# Side-chain changes in a nanobody against a DUF7768 domain

The target is a bacterial DUF7768 domain-containing protein.

Target sequence: MNITKTNETNIEQKKSEEKKIVFICSPFAGDIEGNTERARRYGRFAVTKNAIPIIPHLMYPQFLCEDEPEERKLGLAMGLVLLSKCQELWVFGGKVTSGMAVEIDKAKSVNMPIRYFDTHCKPVGGMR

Starting nanobody, numbered sequentially along the chain: EVQLVESGGGLVQAGESLRLSCAASGSISSAVAVGWYRQPPGKQREGVAAITLLGFISYAESVKGRFAISKANAKNTVYLQMNSLRPEDTAVYYCKVRLGLKLYWGQGTQVTVSS

Predicted structure:
Amino acid sequence: MNITKTNETNIEQKKSEEKKIVFICSPFAGDIEGNTERARRYGRFAVTKNAIPIIPHLMYPQFLCEDEPEERKLGLAMGLVLLSKCQELWVFGGKVTSGMAVEIDKAKSVNMPIRYFDTHCKPVGGMR
Amino acid sequence: EVQLVESGGGLVQAGESLRLSCAASGSISSAVAVGWYRQPPGKQREGVAAITLLGFISYAESVKGRFAISKANAKNTVYLQMNSLRPEDTAVYYCKVRLGLKLYWGQGTQVTVSS
Repeated sequence: MNITKTNETNIEQKKSEEKKIVFICSPFAGDIEGNTERARRYGRFAVTKNAIPIIPHLMYPQFLCEDEPEERKLGLAMGLVLLSKCQELWVFGGKVTSGMAVEIDKAKSVNMPIRYFDTHCKPVGGMR
Repeated sequence: EVQLVESGGGLVQAGESLRLSCAASGSISSAVAVGWYRQPPGKQREGVAAITLLGFISYAESVKGRFAISKANAKNTVYLQMNSLRPEDTAVYYCKVRLGLKLYWGQGTQVTVSS
């Protein structure tokens, strides 16, 4: 019976220690180089918190043009699909862009936990 | 890293045509977007025409029906065919290529359209 109890405990502990998949919500447009560098730092921060970061604005701009309205709509739509597969939304910085607002509204509509951080990855008020 | 060199500018009369070329030192087949911008005398640089990787083509309202952008991937070259030129088309024309997140600009070519 020790083997069975040990296996059940290990399975339960593995489930409780599974990493959360989190969507990184931060600006991209405007200061693209600065916003990209900040997004990389937010991704690293999520990793240090034992989370799996999803950061579409580090990926999609490699092959989608945000200045083209149809490609911007496509990128936003695909990002919302990825958001729906995440467990939490993590919002960085104090300024909420129009694209970020769409992501925040979506997370609220499905009662997804939202966490807010400043640009130095320090928690700020608003949620748990 | 990519260098862009524009050519084909010059002095022309109103109503005439010019074809601008932008030669890239490397492949532009996977460029997110390629396009042309212009800076008229004393004005800010403005977009003229662009092609995205997915094939969307856009033009400024002032040039629609007169200008045509194209891209020859095998030659790493972007073109701007400019027909029915007007004096207000006078500007320095710049090629722009975006590869991933990097933006590349040419040094520009002067187009002057006399009345």

All structures and effects on binding come from computational prediction and have no experimental confirmation.

## Trial 1: L54Y+F56L+G100I

In the binder's CDR2, L54 rests against target E71, and F56 against E68, E70 and E71. G100, in CDR3, grazes target P61 and Q62.

For binding to the target, L54Y+F56L+G100I is predicted to be strongly detrimental. No reliable complex emerges, so the responsible change is unclear. The starting design remains the template, the best design so far and the basis for the next trial.

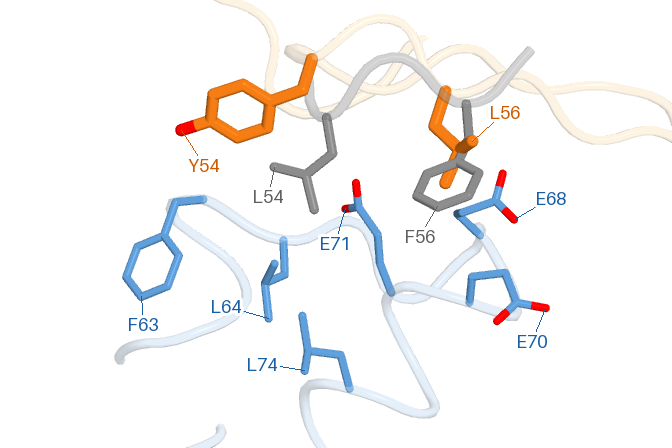
F56L and L54Y near target E68, E70 and E71, with old side chains gray, new ones orange and target residues blue. These views use one predicted model apiece and draw its polar contacts as dashes; the text follows the consensus of the predictions, so the two can differ.

## Trial 2: L54V+S58L+L101I

In CDR2, L54 contacts target E71 and S58 brushes E68. In CDR3, L101 lies against target F28 and P61.

Bearing these substitutions, the binder is predicted to bind less strongly, and they are dropped. Its placement is uncertain. Valine and isoleucine branch closer to the backbone than leucine and may fit poorly, but S58L could also be responsible.

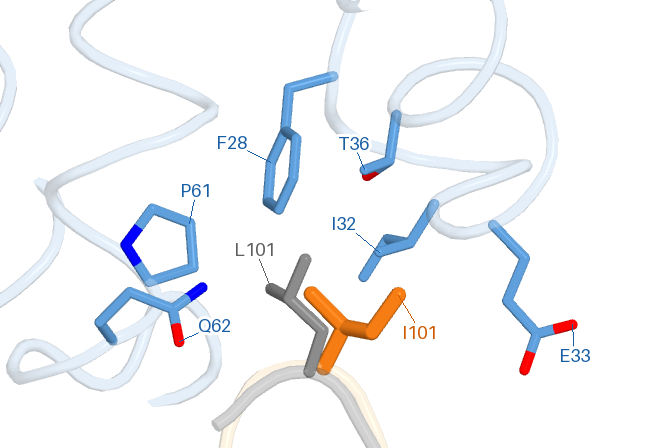
L101I near target F28, I32 and P61.

## Trial 3: L101F

This change replaces only the CDR3 leucine that meets target F28 and P61.

L101F is predicted to favor complex formation and joins the template. F101 keeps both contacts and adds target I32, T36, L58 and Q62. The broad aromatic ring probably fills this largely nonpolar patch more completely than leucine. Elsewhere, binder V32 now reaches target Q62, and binder L53 reaches F63.

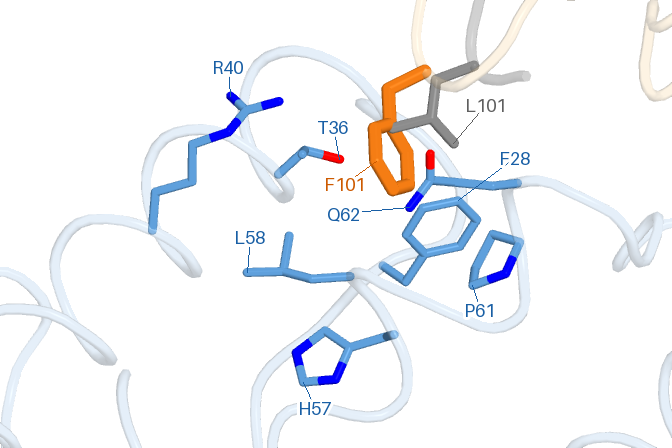
L101F among target F28, T36, L58, P61 and Q62.

## Trial 4: L53I+R98T+L103Y

L53, in CDR2, leans on target F63. In CDR3, R98 hydrogen-bonds to the backbone of target P61 and L64, while L103 skims target E33.

Following these changes, the complex shows greatly impaired predicted binding, and the template stays. There is no dependable structure, though threonine is probably too short to replace arginine's hydrogen bonds.

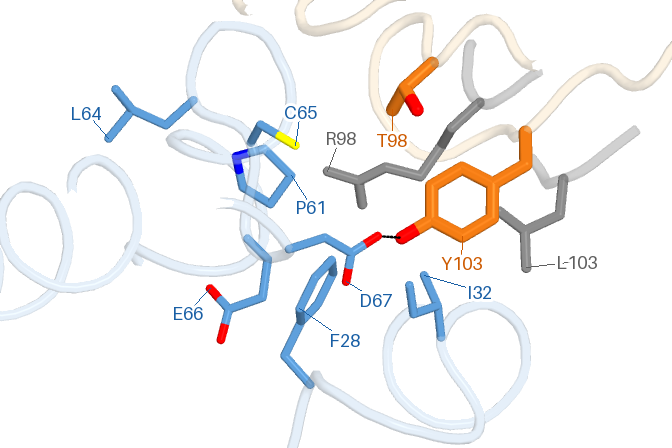
R98T and L103Y near target F28, P61 and L64.

## Trial 5: L53F+L54Q+F101L

Binder L53 contacts target F63, L54 contacts L64 and E71, and F101 occupies the patch around F28 and P61.

The sequence containing these changes is expected to bind much more loosely and is discarded. No binding mode is clear. F101L undoes the earlier gain, and the two CDR2 changes may add to the cost.

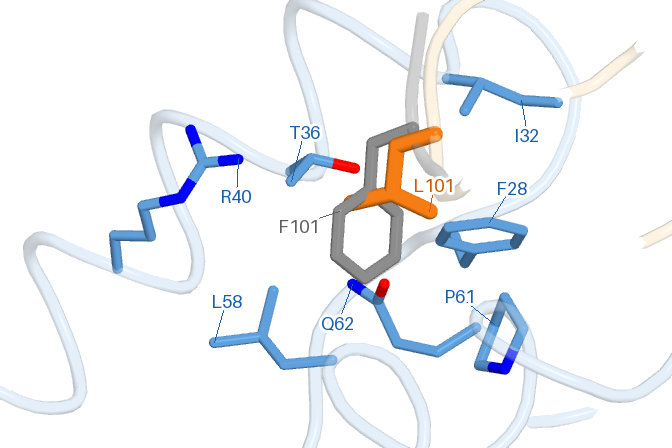
F101L among target F28, I32, L58 and P61.

## Trial 6: T52Y

T52, in CDR2, sits against target C65, E68 and E71, and hydrogen-bonds to E71.

For binding to the target, T52Y is predicted to be detrimental, so the template keeps threonine. The model cannot place this variant reliably. With these neighbors, the ring may lack room, or fail to compensate for threonine's hydrogen bond.

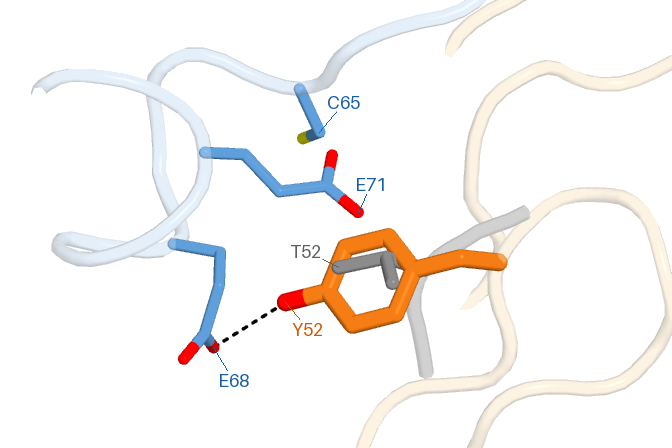
T52Y beside target C65, E68 and E71.

## Trial 7: T52I

The same threonine, hydrogen-bonded to target E71, becomes isoleucine, which is similarly branched but has no hydroxyl.

Bearing T52I, the binder is predicted to bind far less strongly, and the change is rejected. No trustworthy complex forms. A plausible cost is placing a purely nonpolar group beside the target's glutamates with nothing to replace the hydrogen bond.

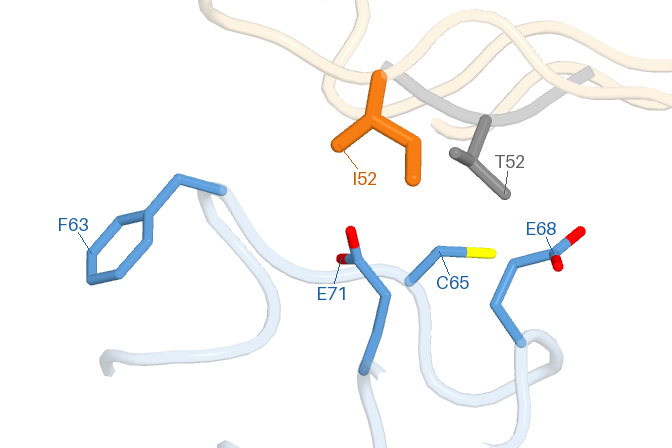
T52I beside target C65, E68 and E71.

## Trial 8: T52Y+L53A+G55Q

All three positions lie in CDR2. T52 hydrogen-bonds to target E71, L53 rests on target F63, and G55 has no consistent partner.

Together, the changes are predicted to strongly favor complex formation, and all enter the template. Y52 lies against target C65, D67 and E68. Target E71 now hydrogen-bonds to the backbone of binder A53 and L54, with Q55 just grazing it. Binder R98 trades its bond to target P61 for a salt bridge with E66, and binder V32 loses target Q62.

Since T52Y alone scores worse, its value apparently depends on L53A, G55Q or both. The smaller alanine may let the loop settle so that its backbone takes over bonding to E71.

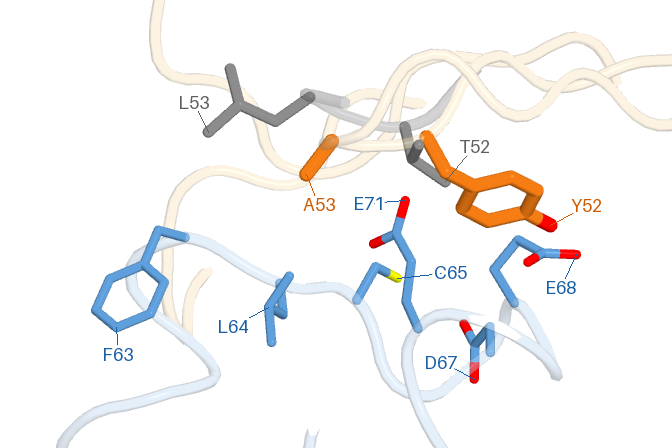
T52Y and L53A near target C65, D67, E68 and E71.

## Trial 9: V32L+Y52N+R98L

V32, in CDR1, nestles against the target's F63–C65 loop segment. Y52 contacts target C65, D67 and E68, and R98 pairs with E66.

Following these changes, predicted binding is severely impaired, and none is kept. The binding geometry is unresolved. Leucine cannot form R98's salt bridge and asparagine offers less surface than tyrosine, so several losses may combine.

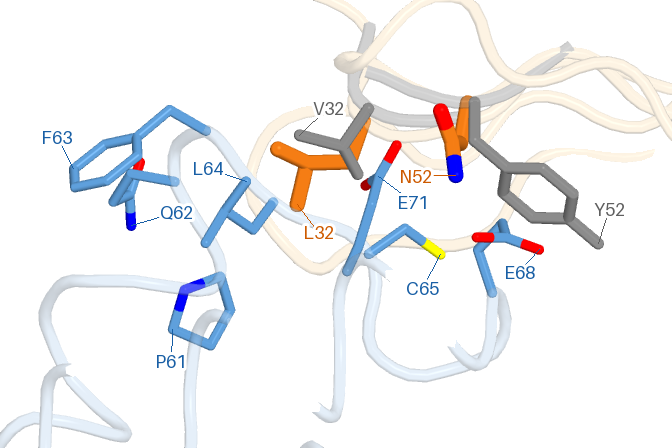
V32L and Y52N, laid onto the template's pose, near target F63, C65 and E68.

## Trial 10: V32S+F56E+G100N

Binder V32 contacts target F63, L64 and C65, F56 covers E68, E70 and E71, and G100 lightly meets P61 and Q62.

This sequence is expected to bind much more loosely, leaving the template unchanged. Without a credible complex, the causes are speculative: serine gives up nonpolar surface, and glutamate brings negative charge toward three target glutamates.

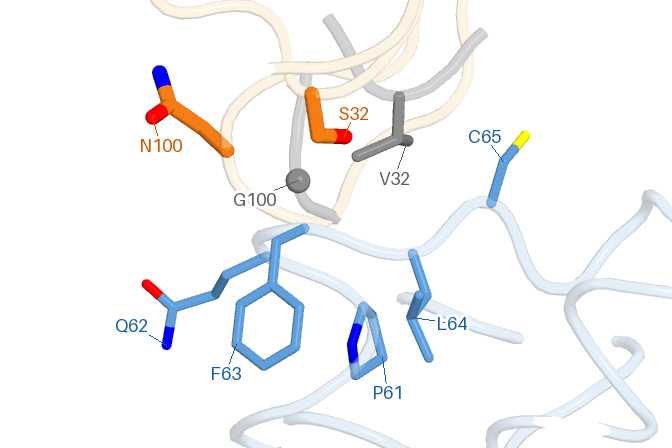
V32S and G100N near target P61 through C65.

## Trial 11: Y52S

Serine replaces the binder tyrosine lying along target C65, D67 and E68.

For binding to the target, Y52S is predicted to be detrimental, so tyrosine stays. S52 touches E68 and hydrogen-bonds to E71. Binder V32 regains target Q62 and R98 regains its bond to P61, but the E66 salt bridge disappears, as does binder A33's contact with C65. In this reshaped loop, tyrosine's bulk seems worth more than a small side chain's hydrogen bond.

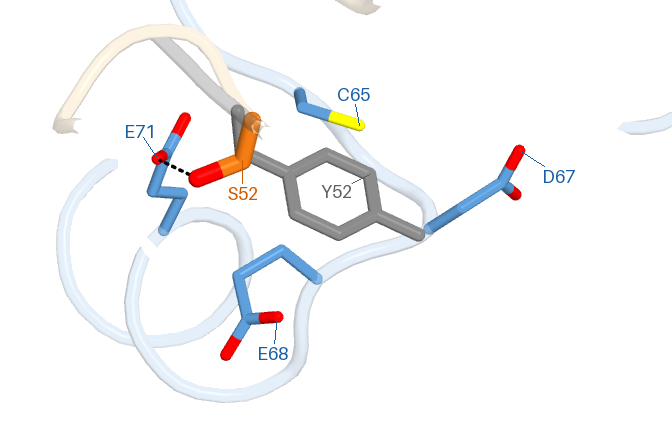
Y52S beside target C65, D67, E68 and E71.

## Trial 12: S30R+V32M+F101Y

In CDR1, S30 brushes target Q62 and V32 meets F63, L64 and C65. In CDR3, F101 fills the patch around target F28.

Bearing these substitutions, the binder is predicted to bind far less strongly, and they are set aside. All three enlarge a side chain and could cause crowding, but no firm placement is available to check this.

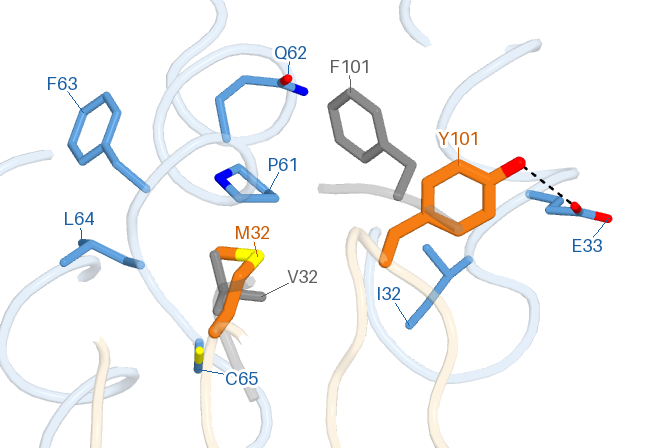
F101Y and V32M near target I32, P61, F63 and C65.

## Trial 13: Y52T+F56R+R98K

Binder Y52 and F56 span target C65, D67, E68, E70 and E71, while R98 forms the salt bridge with E66.

The combination is predicted to strongly disfavor complex formation and is not adopted. T52 hydrogen-bonds to E71, but the backbone bonds from binder A53 and L54 vanish. R56 contacts only E71, K98 merely grazes P61, and binder F101 loses target I32.

Gains, including a salt bridge from binder K96 to target D67 and a hydrogen bond from binder S58 to E68, do not compensate. Positive charge alone appears insufficient on this acidic surface.

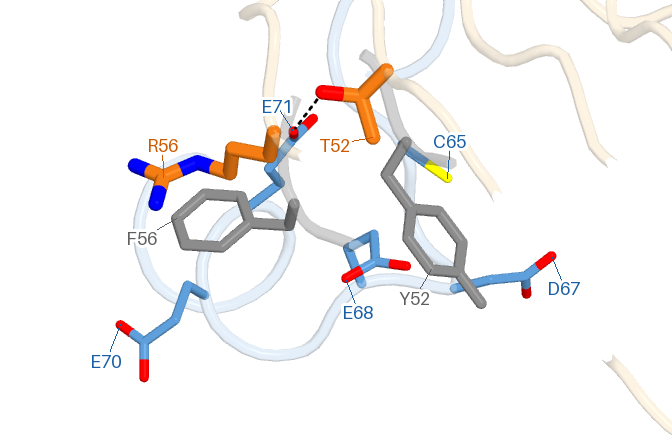
Y52T and F56R near target C65, E68, E70 and E71.

## Trial 14: Y52S+F56R+F101L

Binder Y52 and F56 lie along the target's acidic stretch, and F101 sits in the patch around F28.

Following these changes, the complex shows much poorer predicted binding, and the template stands. No convincing arrangement is found. Three aromatic rings go at once, including two that outperform these same replacements in single-change comparisons.

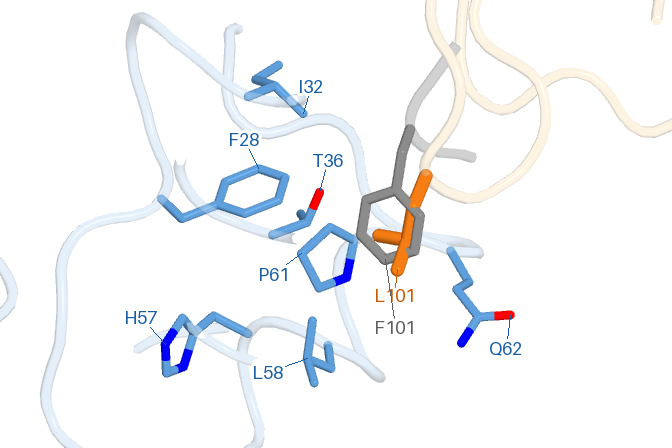
F101L among target F28, I32, T36 and L58.

## Trial 15: Y52S+A53F+F101L

Binder Y52 contacts target C65, D67 and E68, A53 bonds to E71 through its backbone, and F101 contacts the F28 patch.

This sequence is expected to bind far more loosely and is discarded. Its position on the target is uncertain, but a ring at 53 evidently does not offset the losses expected at 52 and 101.

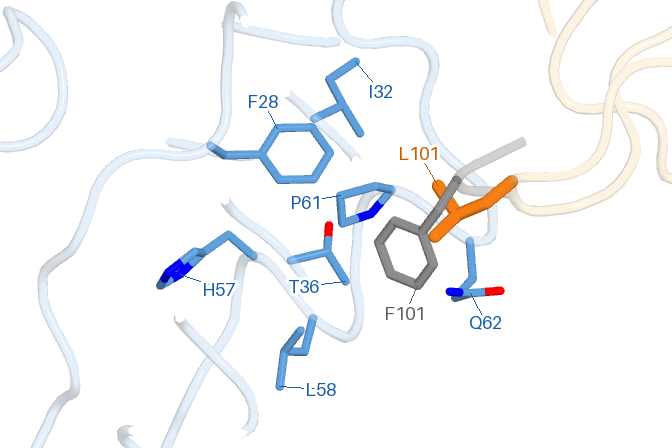
F101L among target F28, L58, P61 and Q62.

## Trial 16: L54R

Binder L54 rests against target L64 and E71, and its backbone hydrogen-bonds to E71.

For binding to the target, L54R is predicted to be strongly detrimental, so leucine stays. No reliable complex results. Although arginine could pair with E71, the position probably benefits more from leucine's nonpolar fit against L64.

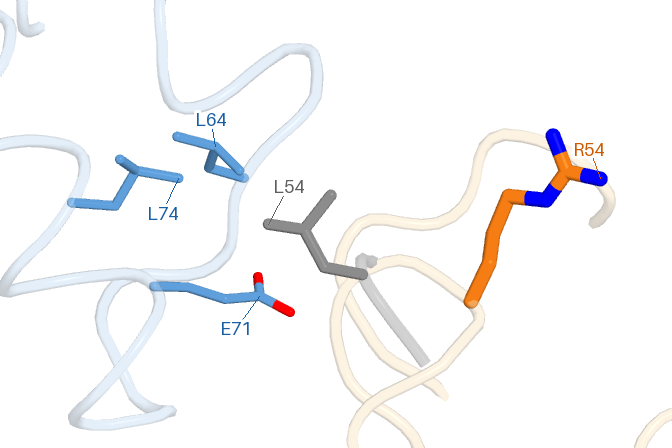
L54R, laid onto the template's pose, near target L64, E71 and L74.

## Trial 17: G100D

G100, next to F101 in CDR3, makes only glancing contact with target P61 and Q62.

Bearing G100D, the binder is predicted to bind far less strongly, and glycine is retained. The model finds no dependable placement, and such slight contacts do not explain the loss. The loop may need glycine's flexibility or small size, or aspartate's charge may be unwelcome.

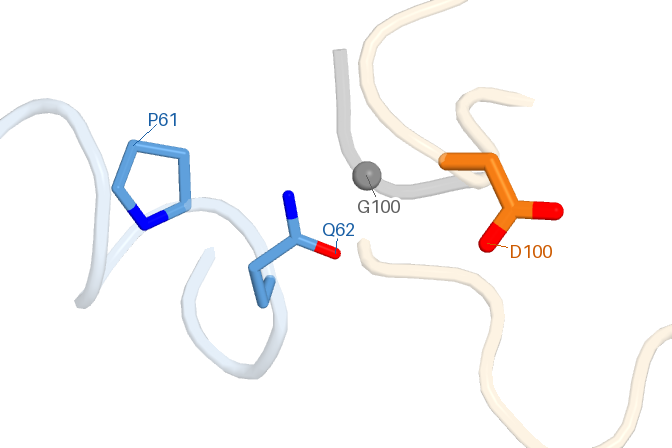
G100D, laid onto the template's pose, near target P61 and Q62.

## What the predictions favor

The best design, from trial 8, carries T52Y+L53A+G55Q+L101F. Its predicted binding is far better than the starting design's, and its interface is modelled with moderate confidence.

Final sequence: EVQLVESGGGLVQAGESLRLSCAASGSISSAVAVGWYRQPPGKQREGVAAIYALQFISYAESVKGRFAISKANAKNTVYLQMNSLRPEDTAVYYCKVRLGFKLYWGQGTQVTVSS

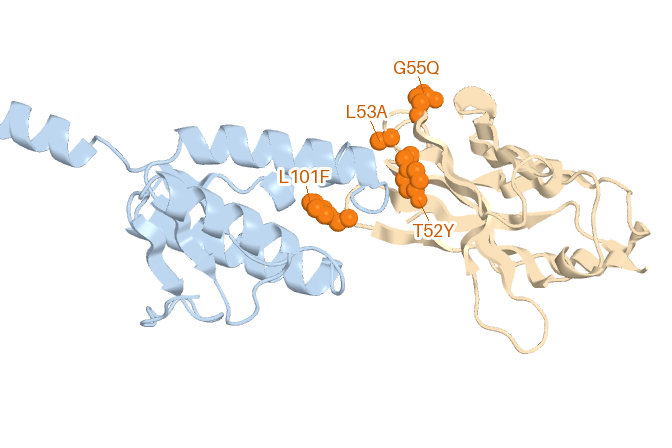
The whole final complex, with the target pale blue, the binder pale orange and the changed side chains as orange spheres.

The predictions favor phenylalanine at binder position 101, filling the patch formed by target F28, I32, T36, L58, P61 and Q62. Along the target's acidic stretch, they favor tyrosine at binder 52 when accompanied by A53 and Q55, with the CDR2 backbone hydrogen-bonding to E71. Leucine at binder 54, against target L64, and glycine at 100 are both worth keeping.

Binder V32 and A33 supply small nonpolar contacts to the target's F63–C65 segment, F56 covers its glutamates, and R98 pairs with E66. Their individual importance is less certain, because A33 is never varied and the others change only in combinations.

The predictions argue against shrinking the rings at 52 and 101 in this design, placing arginine at 54 or aspartate at 100, and assuming that positive charge will help simply because the target surface is acidic.